# Side-chain swaps in a nanobody against a CPXCG motif protein

A tryptophan on a β-strand is the landmark of this site on a CPXCG motif-containing cysteine-rich protein from Gammaproteobacteria. Around it lie more strands, part of a helix and several acidic side chains. The binder is a nanobody of 123 residues. None of its variants has been made or tested, so every structure and binding effect here is a prediction.

Target sequence: MEQIERDFYARDAEDQQAFLTQTWCNECMEADLGMKEPREYEVDGVIYIEGQCVKCSAPVFTEIADEDTDGDWDDEA

Starting nanobody: AVQLQASGGGFVQPGGSLRLSCAASGFTDSTNLMGWFRQAPGKEREFVSAIFGLIGAIYYADSVKGRFTISRDNSKNTVYLQMNSLRAEDTATYYCAAVENLGEEPGDYEVYWGQGTQVTVSS

Numbering runs sequentially along each chain and follows no antibody scheme. At the start, the binder's framework residues Phe37 and Phe47 rest on target Trp24 and Met29, and its CDR2 loop supplies most other contacts. Each mutant is built on, and compared with, the parent, meaning the best design so far.

## p.Gly56Tyr

Binder Gly56, in CDR2, shares a backbone hydrogen bond with target Ala65. Should tyrosine be avoided here?

Not necessarily: predicted binding is about the same, and the parent stays. Tyr56 keeps the bond and leans on Ala65, while binder Asn32 gains a hydrogen bond to target Gln22. There seems to be room for a ring but little reward.

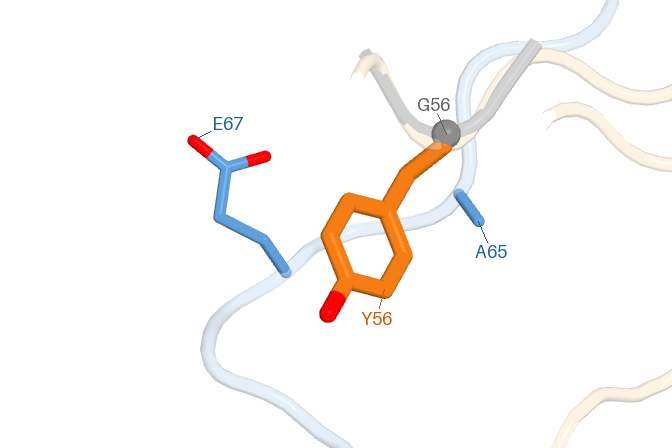
The p.Gly56Tyr swap beside target Ala65 and Glu67, with the old side chain gray, the new one orange and target residues blue. These views use one predicted model apiece and draw its polar contacts as dashes; the text counts only contacts that most of the models share.

## p.Phe52Asn + p.Tyr59Val

In CDR2, binder Phe52 lies against target Gln22 and Thr23. Binder Tyr59 touches target Thr23, Trp24, Val60, Phe61 and Thr62, hydrogen-bonding to the last. How does a mutant without these rings compare with the parent?

It is predicted to underperform the parent and is dropped. Its placement on the target is too uncertain to read contacts from. Lost aromatic surface is a plausible cause, though the swaps cannot be judged separately.

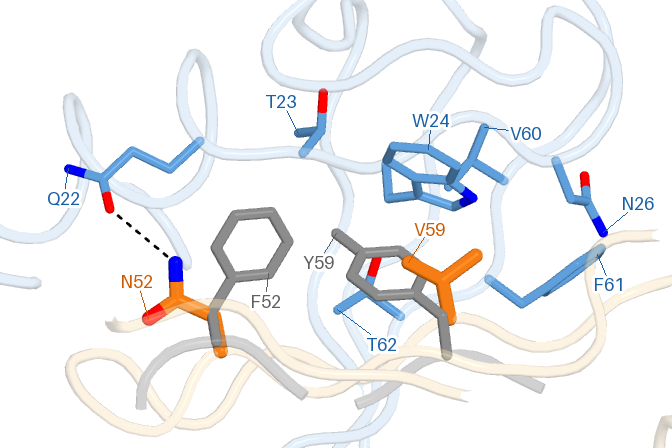
The p.Phe52Asn + p.Tyr59Val swaps with target Gln22 to Trp24 and Val60 to Thr62.

## p.Tyr59Ser

Binder Tyr59 spans the target strands carrying Trp24 and Thr62. Serine in its place: keep or toss?

Toss; predicted binding worsens sharply. No reliable bound arrangement emerges. Serine retains a hydroxyl but is presumably too short to bridge the strands.

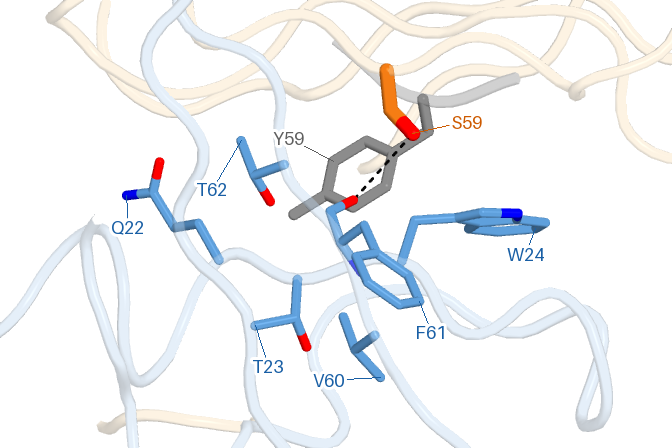
The p.Tyr59Ser swap with target Thr23, Trp24, Phe61 and Thr62.

## p.Phe52Thr

Binder Phe52 covers target Gln22 and Thr23. Does a swap to threonine sacrifice modelled binding strength?

Yes, a great deal of predicted strength goes, so phenylalanine stays. The complex cannot be modelled with confidence, but a small branched side chain probably cannot fill the ring's space.

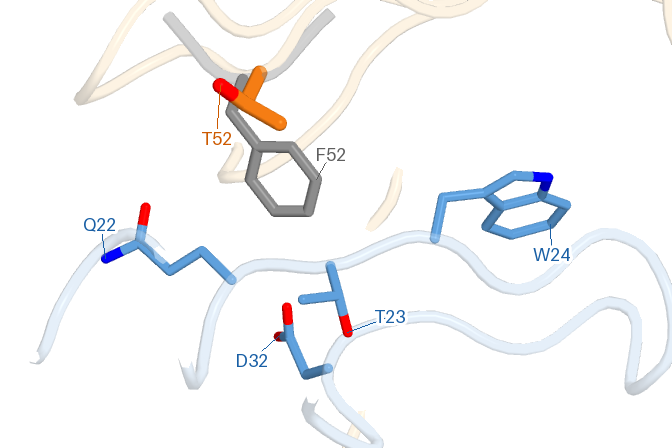
The p.Phe52Thr swap with target Gln22, Thr23, Trp24 and Asp32.

## p.Leu54Arg + p.Leu102Lys

Binder Leu54 in CDR2 and Leu102 in CDR3 make no lasting contact with the target. With positive charges at both, is the mutant expected to bind more or less tightly?

About equally tightly, by prediction, and neither swap is kept. The new side chains also fail to engage, suggesting that added charge need not help, even against an acidic target.

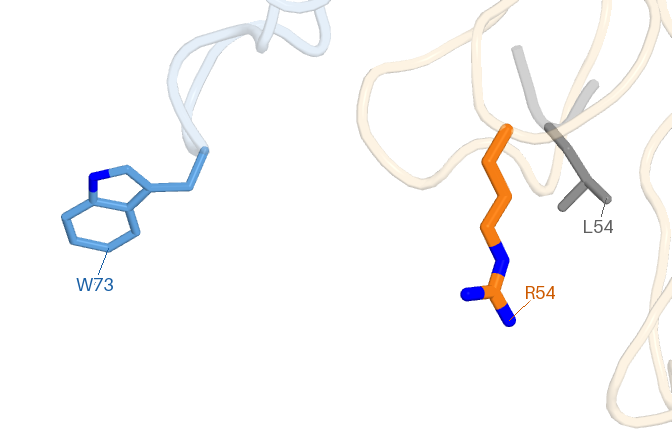
The p.Leu54Arg swap with target Trp73.

## p.Phe52Tyr

This swap adds a hydroxyl to the binder ring lying on target Gln22 and Thr23. Should it be avoided?

No, it greatly boosts predicted binding, and this mutant becomes the parent. Tyr52 keeps the old contacts and reaches target Asp32, hydrogen-bonding to its side chain and to the backbones of Thr23 and Asp32. Binder Asn32 also bonds to target Gln22. The ring likely holds the hydroxyl just where polar partners are available.

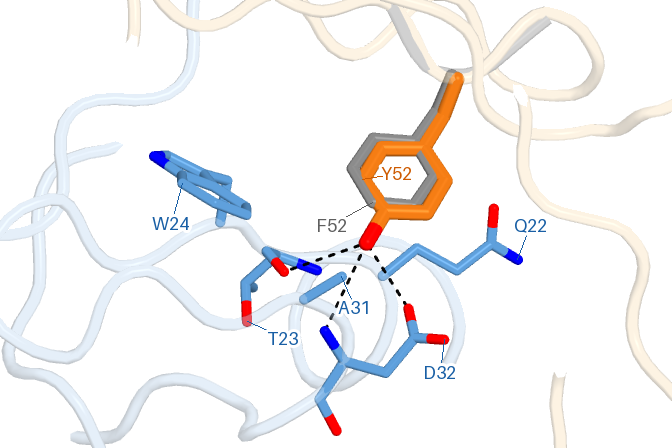
The p.Phe52Tyr swap with target Gln22, Thr23 and Asp32.

## p.Val99Phe

Binder Val99, in CDR3, has no consistent partner on the target. How does phenylalanine here measure up against the parent?

It is predicted to outperform the parent and is carried forward. Phe99 settles against target Trp24 and Ala31. Binder Tyr109 now touches Ala31 and bonds to its backbone, although binder Ala57 eases off target Phe19. The larger side chain appears to reach a nonpolar patch that valine cannot.

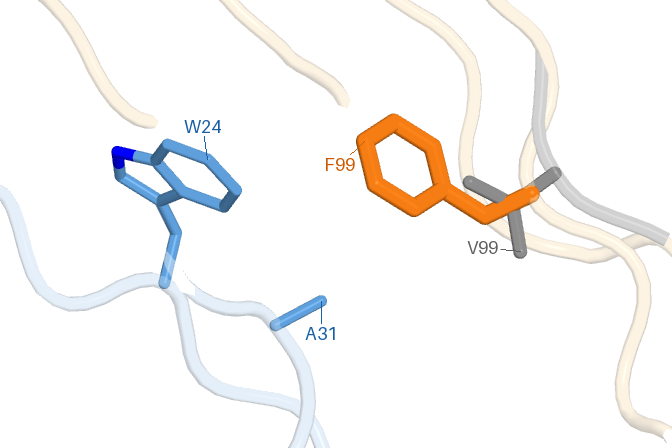
The p.Val99Phe swap with target Trp24 and Ala31.

## p.Gly53Trp + p.Asn101Arg

Binder Gly53 in CDR2 has no stable target contact, and Asn101 in CDR3 only grazes target Asp32. Tryptophan and arginine in their places: keep or toss?

Keep; predicted binding improves, and both join the parent. Neither holds the target steadily, so direct contacts do not explain the gain. Elsewhere, the backbone of binder Tyr60 bonds to target Asn26 and binder Tyr109 meets target Glu30, while binder Asn32 releases target Gln22. Loop shape or charge attraction may contribute, but neither swap can be credited alone.

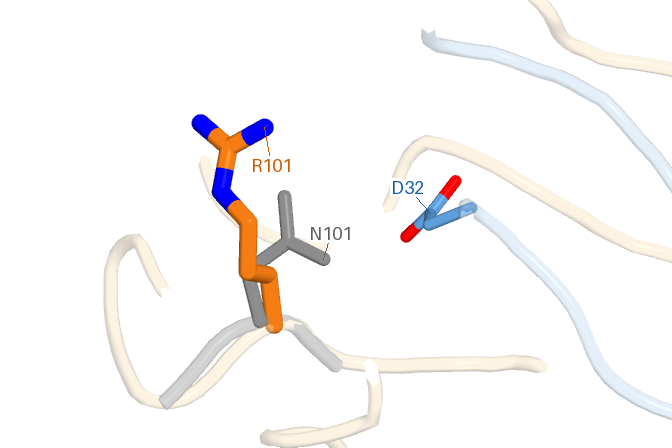
The p.Asn101Arg swap with target Asp32.

## p.Leu33Asp + p.Ile58Leu

Binder Leu33, in CDR1, brushes target Ala31. Binder Ile58, in CDR2, rests on target Glu63 and Ala65 and pairs backbones with Glu63. Do these swaps cost computed binding strength?

Yes, the predicted loss is large, and the parent stays. Leu58 preserves the isoleucine's contacts, but binder Asp33 finds no partner and Tyr52 loses its bonds to target Asp32. New links from binder Arg101 and Gly107 to that aspartate evidently do not compensate. A negative charge may be unwelcome so near an acidic stretch of the target.

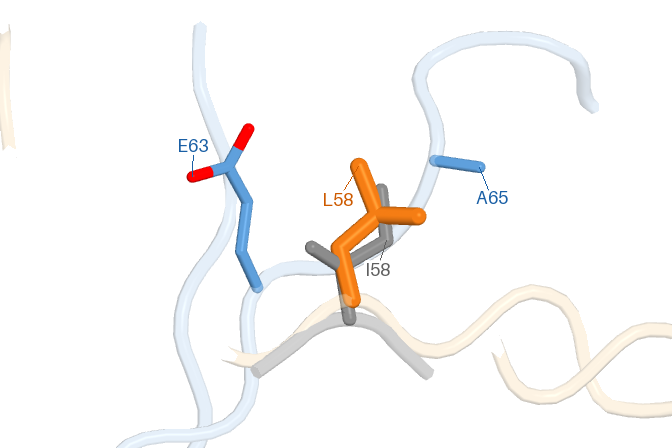
The p.Ile58Leu swap with target Glu63 and Ala65.

## p.Ile58Arg + p.Tyr59Asn

Binder Ile58 lies along target Glu63 and Ala65. In this parent, binder Tyr59 covers target Thr23, Trp24, Phe61 and Thr62, bonding to Thr62 and the Gln22 backbone. Is the double mutant expected to bind more or less tightly?

Far less tightly, by prediction, and it is discarded. Arg58 adds a salt bridge to target Glu63, but Asn59 manages only a contact with Trp24 and a bond to the Phe61 backbone. Losing the ring probably outweighs the new charge pair.

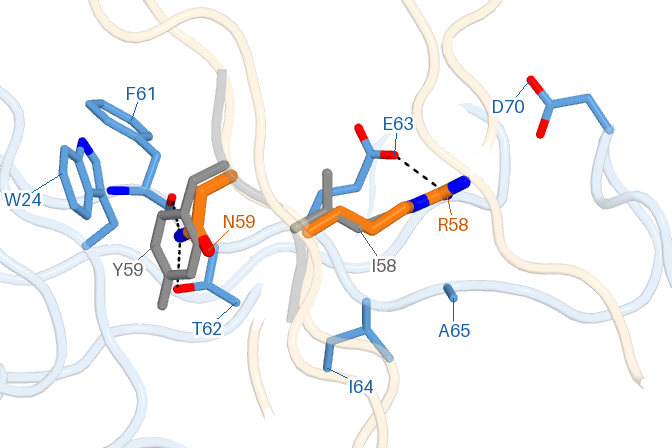
The p.Ile58Arg + p.Tyr59Asn swaps with target Trp24 and Phe61 to Ala65.

## p.Ile55Tyr + p.Gly56Ile

Binder Ile55, in CDR2, nestles against Ala18 and Phe19 of the target helix and nearby Gln22. Binder Gly56 pairs backbones with target Ala65. Should enlarging both be avoided?

Yes, predicted binding drops steeply, and neither swap is kept. Tyr55 leaves Phe19 and Gln22, touching target Asp15 and Ala18 and bonding to Glu14. Ile56 keeps the backbone bond and meets target Ala65 and Trp73, while binder Ile58 loses Ala65. Tyrosine may be too long for the niche, though either swap could be responsible.

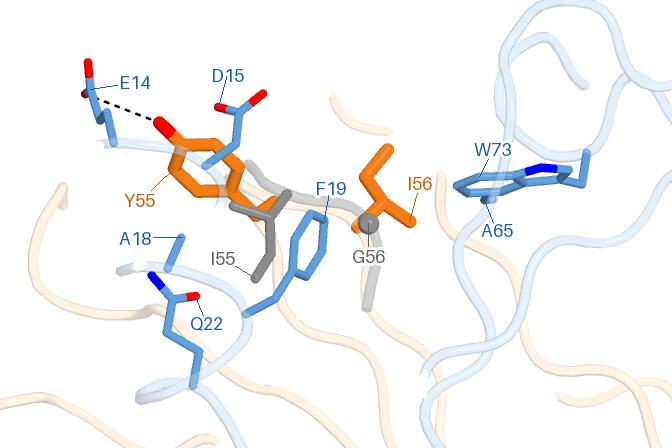
The p.Ile55Tyr + p.Gly56Ile swaps with target Glu14, Asp15, Ala18, Phe19, Ala65 and Trp73.

## p.Gly56Ile

Here only binder Gly56, the backbone partner of target Ala65, changes. How does this mutant compare with the parent?

Its predicted binding falls short of the parent's, so glycine stays. Ile56 retains the bond and touches Ala65, but binder Tyr60 loses its bond to target Asn26. Since an earlier parent tolerates tyrosine here, branching next to the backbone is a likelier problem than size. The loss is milder than in the double mutant, suggesting that p.Ile55Tyr does harm of its own.

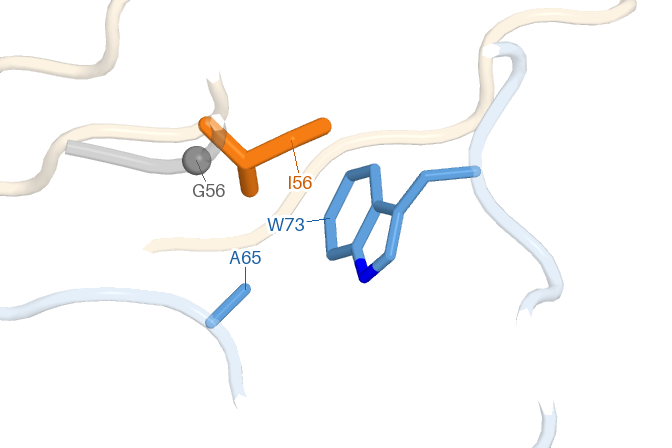
The p.Gly56Ile swap with target Ala65 and Trp73.

## p.Ile55His + p.Ala57Tyr

Binder Ile55 contacts target Ala18, Phe19 and Gln22, while its CDR2 neighbour Ala57 skims target Phe19, Gln22, Thr62 and Glu63. Rings at both positions: keep or toss?

Toss; binding is expected to worsen. His55 holds only Ala18, although Tyr57 spreads over Ala18, Phe19, Gln22 and Thr62. The rings may compete for a surface that isoleucine fits better, but their effects are not separated.

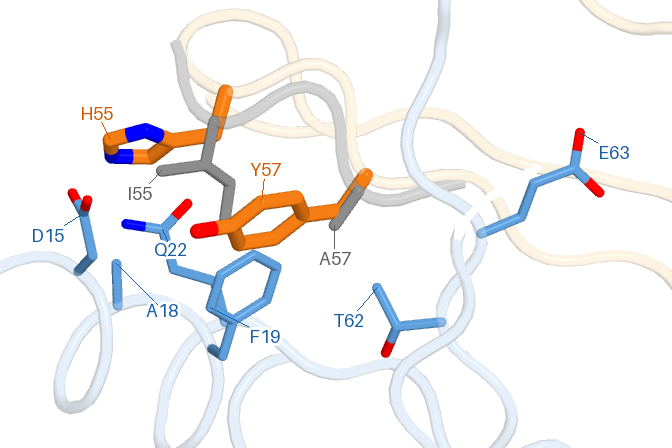
The p.Ile55His + p.Ala57Tyr swaps with target Ala18, Phe19, Gln22 and Thr62.

## p.Tyr52Leu

Binder Tyr52 rests on target Gln22 and Thr23 and hydrogen-bonds to Thr23 and Asp32. Does leucine sacrifice predicted binding strength?

Yes, the modelled loss is large, and tyrosine stays. Leu52 still touches Gln22 and Thr23, but the hydrogen bonds vanish and the nanobody shifts on the target. Binder Arg101 gains a salt bridge to target Asp32 without rescuing the mutant. Nonpolar contact alone seems insufficient here.

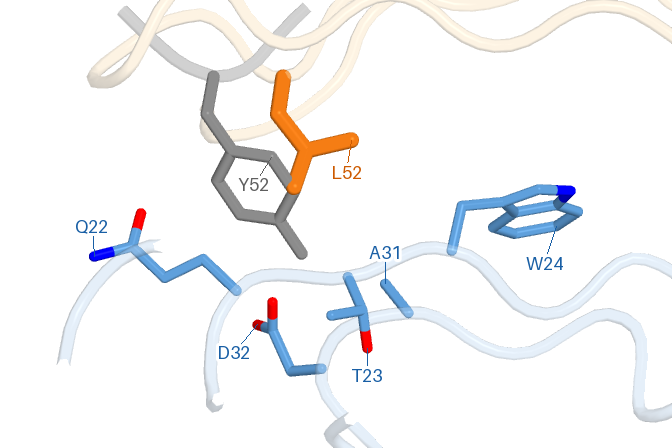
The p.Tyr52Leu swap with target Gln22, Thr23 and Asp32.

## p.Tyr52Asn + p.Ile55Met

Binder Tyr52 links target Thr23 and Asp32, and binder Ile55 sits against the target helix. With asparagine and methionine instead, is modelled binding tighter or weaker?

It is predicted to be much weaker, and the parent stands. Met55 reproduces the isoleucine's contacts, whereas Asn52 offers only a hydrogen bond to target Gln22. Binder Tyr59 also loses its contact with target Phe61 and its bond to Thr62. The missing ring is the likelier cause, given the other swaps at position 52.

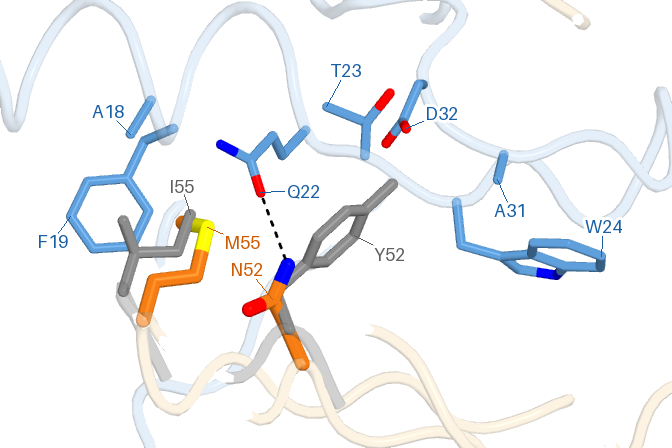
The p.Tyr52Asn + p.Ile55Met swaps with target Ala18, Phe19, Gln22, Thr23 and Asp32.

## p.Tyr59Asp

Binder Tyr59 stretches from target Gln22, Thr23 and Trp24 across to Phe61 and Thr62. Should aspartate be avoided here?

Yes, computed binding falls heavily, and the swap is rejected. Asp59 touches only Trp24. As with serine, lost reach and surface probably explain the result, and the negative charge may add repulsion.

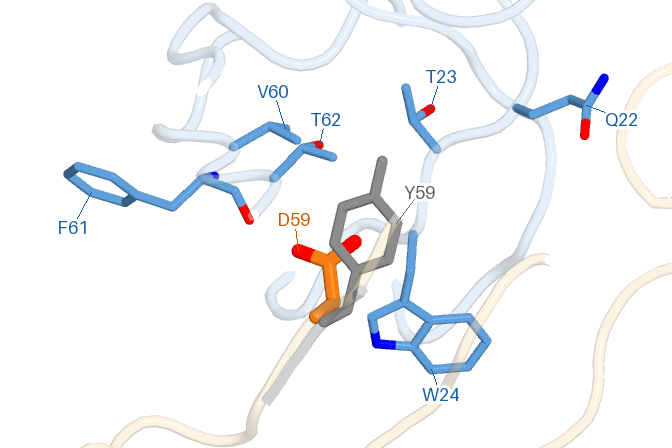
The p.Tyr59Asp swap with target Gln22 to Trp24 and Val60 to Thr62.

## p.Leu33Met + p.Ile58Leu

Binder Leu33 just reaches target Ala31, and binder Ile58 lies on target Glu63 and Ala65. How does this pair of swaps fare against the parent?

Predicted binding roughly matches that of the parent, which is retained. Met33 contacts target Trp24 and Ala31, and Leu58 keeps the existing contacts. Because this mutant differs from p.Leu33Asp + p.Ile58Leu only at position 33, the aspartate is the likely source of that earlier loss.

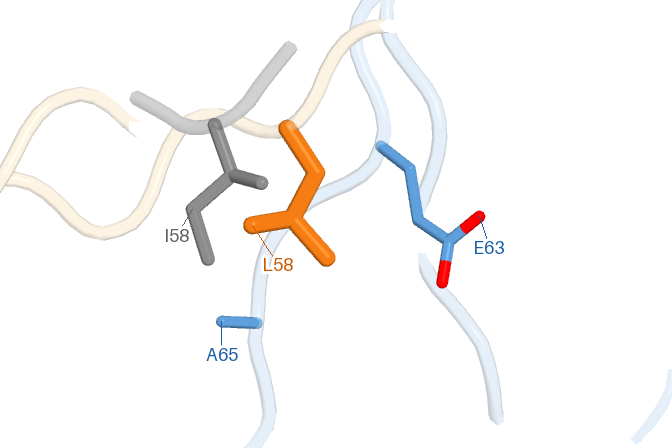
The p.Ile58Leu swap with target Glu63 and Ala65.

## p.Leu33Val + p.Leu54Arg

Binder Leu33 has only a glancing contact with target Ala31, and binder Leu54 has no regular partner. Valine and arginine in their places: keep or toss?

Keep; predicted binding improves, and both are adopted. Neither new side chain stays in touch with the target. The backbone of binder Gly107 gains a bond to target Asp32, while binder Tyr109 leaves target Glu30. Arg54 also appears in an earlier neutral pair, but with a different partner and parent, so the source of this possibly indirect gain is unresolved.

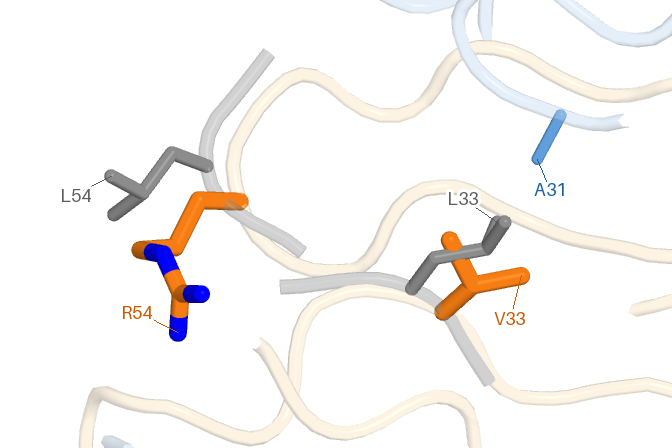
The p.Leu33Val + p.Leu54Arg swaps with target Ala31.

## What this target wants from a binder

The best design overall carries p.Leu33Val + p.Phe52Tyr + p.Gly53Trp + p.Leu54Arg + p.Val99Phe + p.Asn101Arg. It is predicted to bind far better than the start, and its interface is modelled with confidence.

Final nanobody: AVQLQASGGGFVQPGGSLRLSCAASGFTDSTNVMGWFRQAPGKEREFVSAIYWRIGAIYYADSVKGRFTISRDNSKNTVYLQMNSLRAEDTATYYCAAFERLGEEPGDYEVYWGQGTQVTVSS

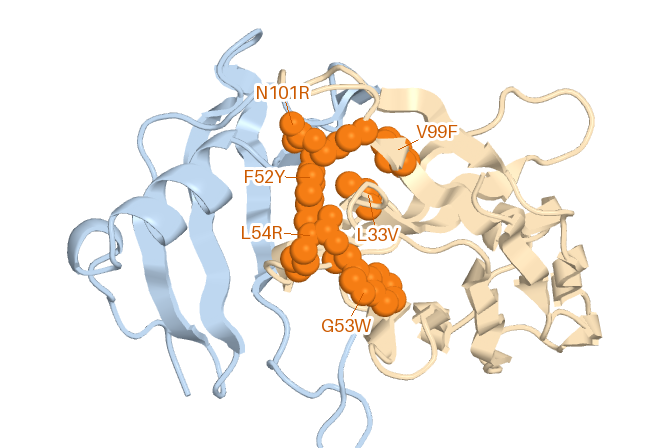
The whole final complex, with the target pale blue, the binder pale orange and side chains that differ from the start as orange spheres.

Above all, the predictions favor tyrosines at binder positions 52 and 59. Tyr52 lays its ring on target Gln22 and Thr23 and hydrogen-bonds to Thr23 and Asp32. Tyr59 bridges the target strands bearing Trp24 and Thr62. Every mutant lacking a ring at either position is predicted to bind worse.

Around these anchors, the predictions favor aromatic cover for target Trp24, supplied by binder Phe99 together with the unvaried Phe37 and Phe47. They also favor an aliphatic side chain such as isoleucine at binder position 55, facing the helix. Binder positions 56 and 58 pair with the backbone of target Ala65 and Glu63, and glycine suffices at the first, with isoleucine or leucine at the second.

The binder swaps that look best avoided are aspartate at 33, isoleucine at 56 and, less certainly, rings at 55. Val33, Trp53, Arg54 and Arg101 are favored as the pairs in which they enter, with no steady target contact to show why.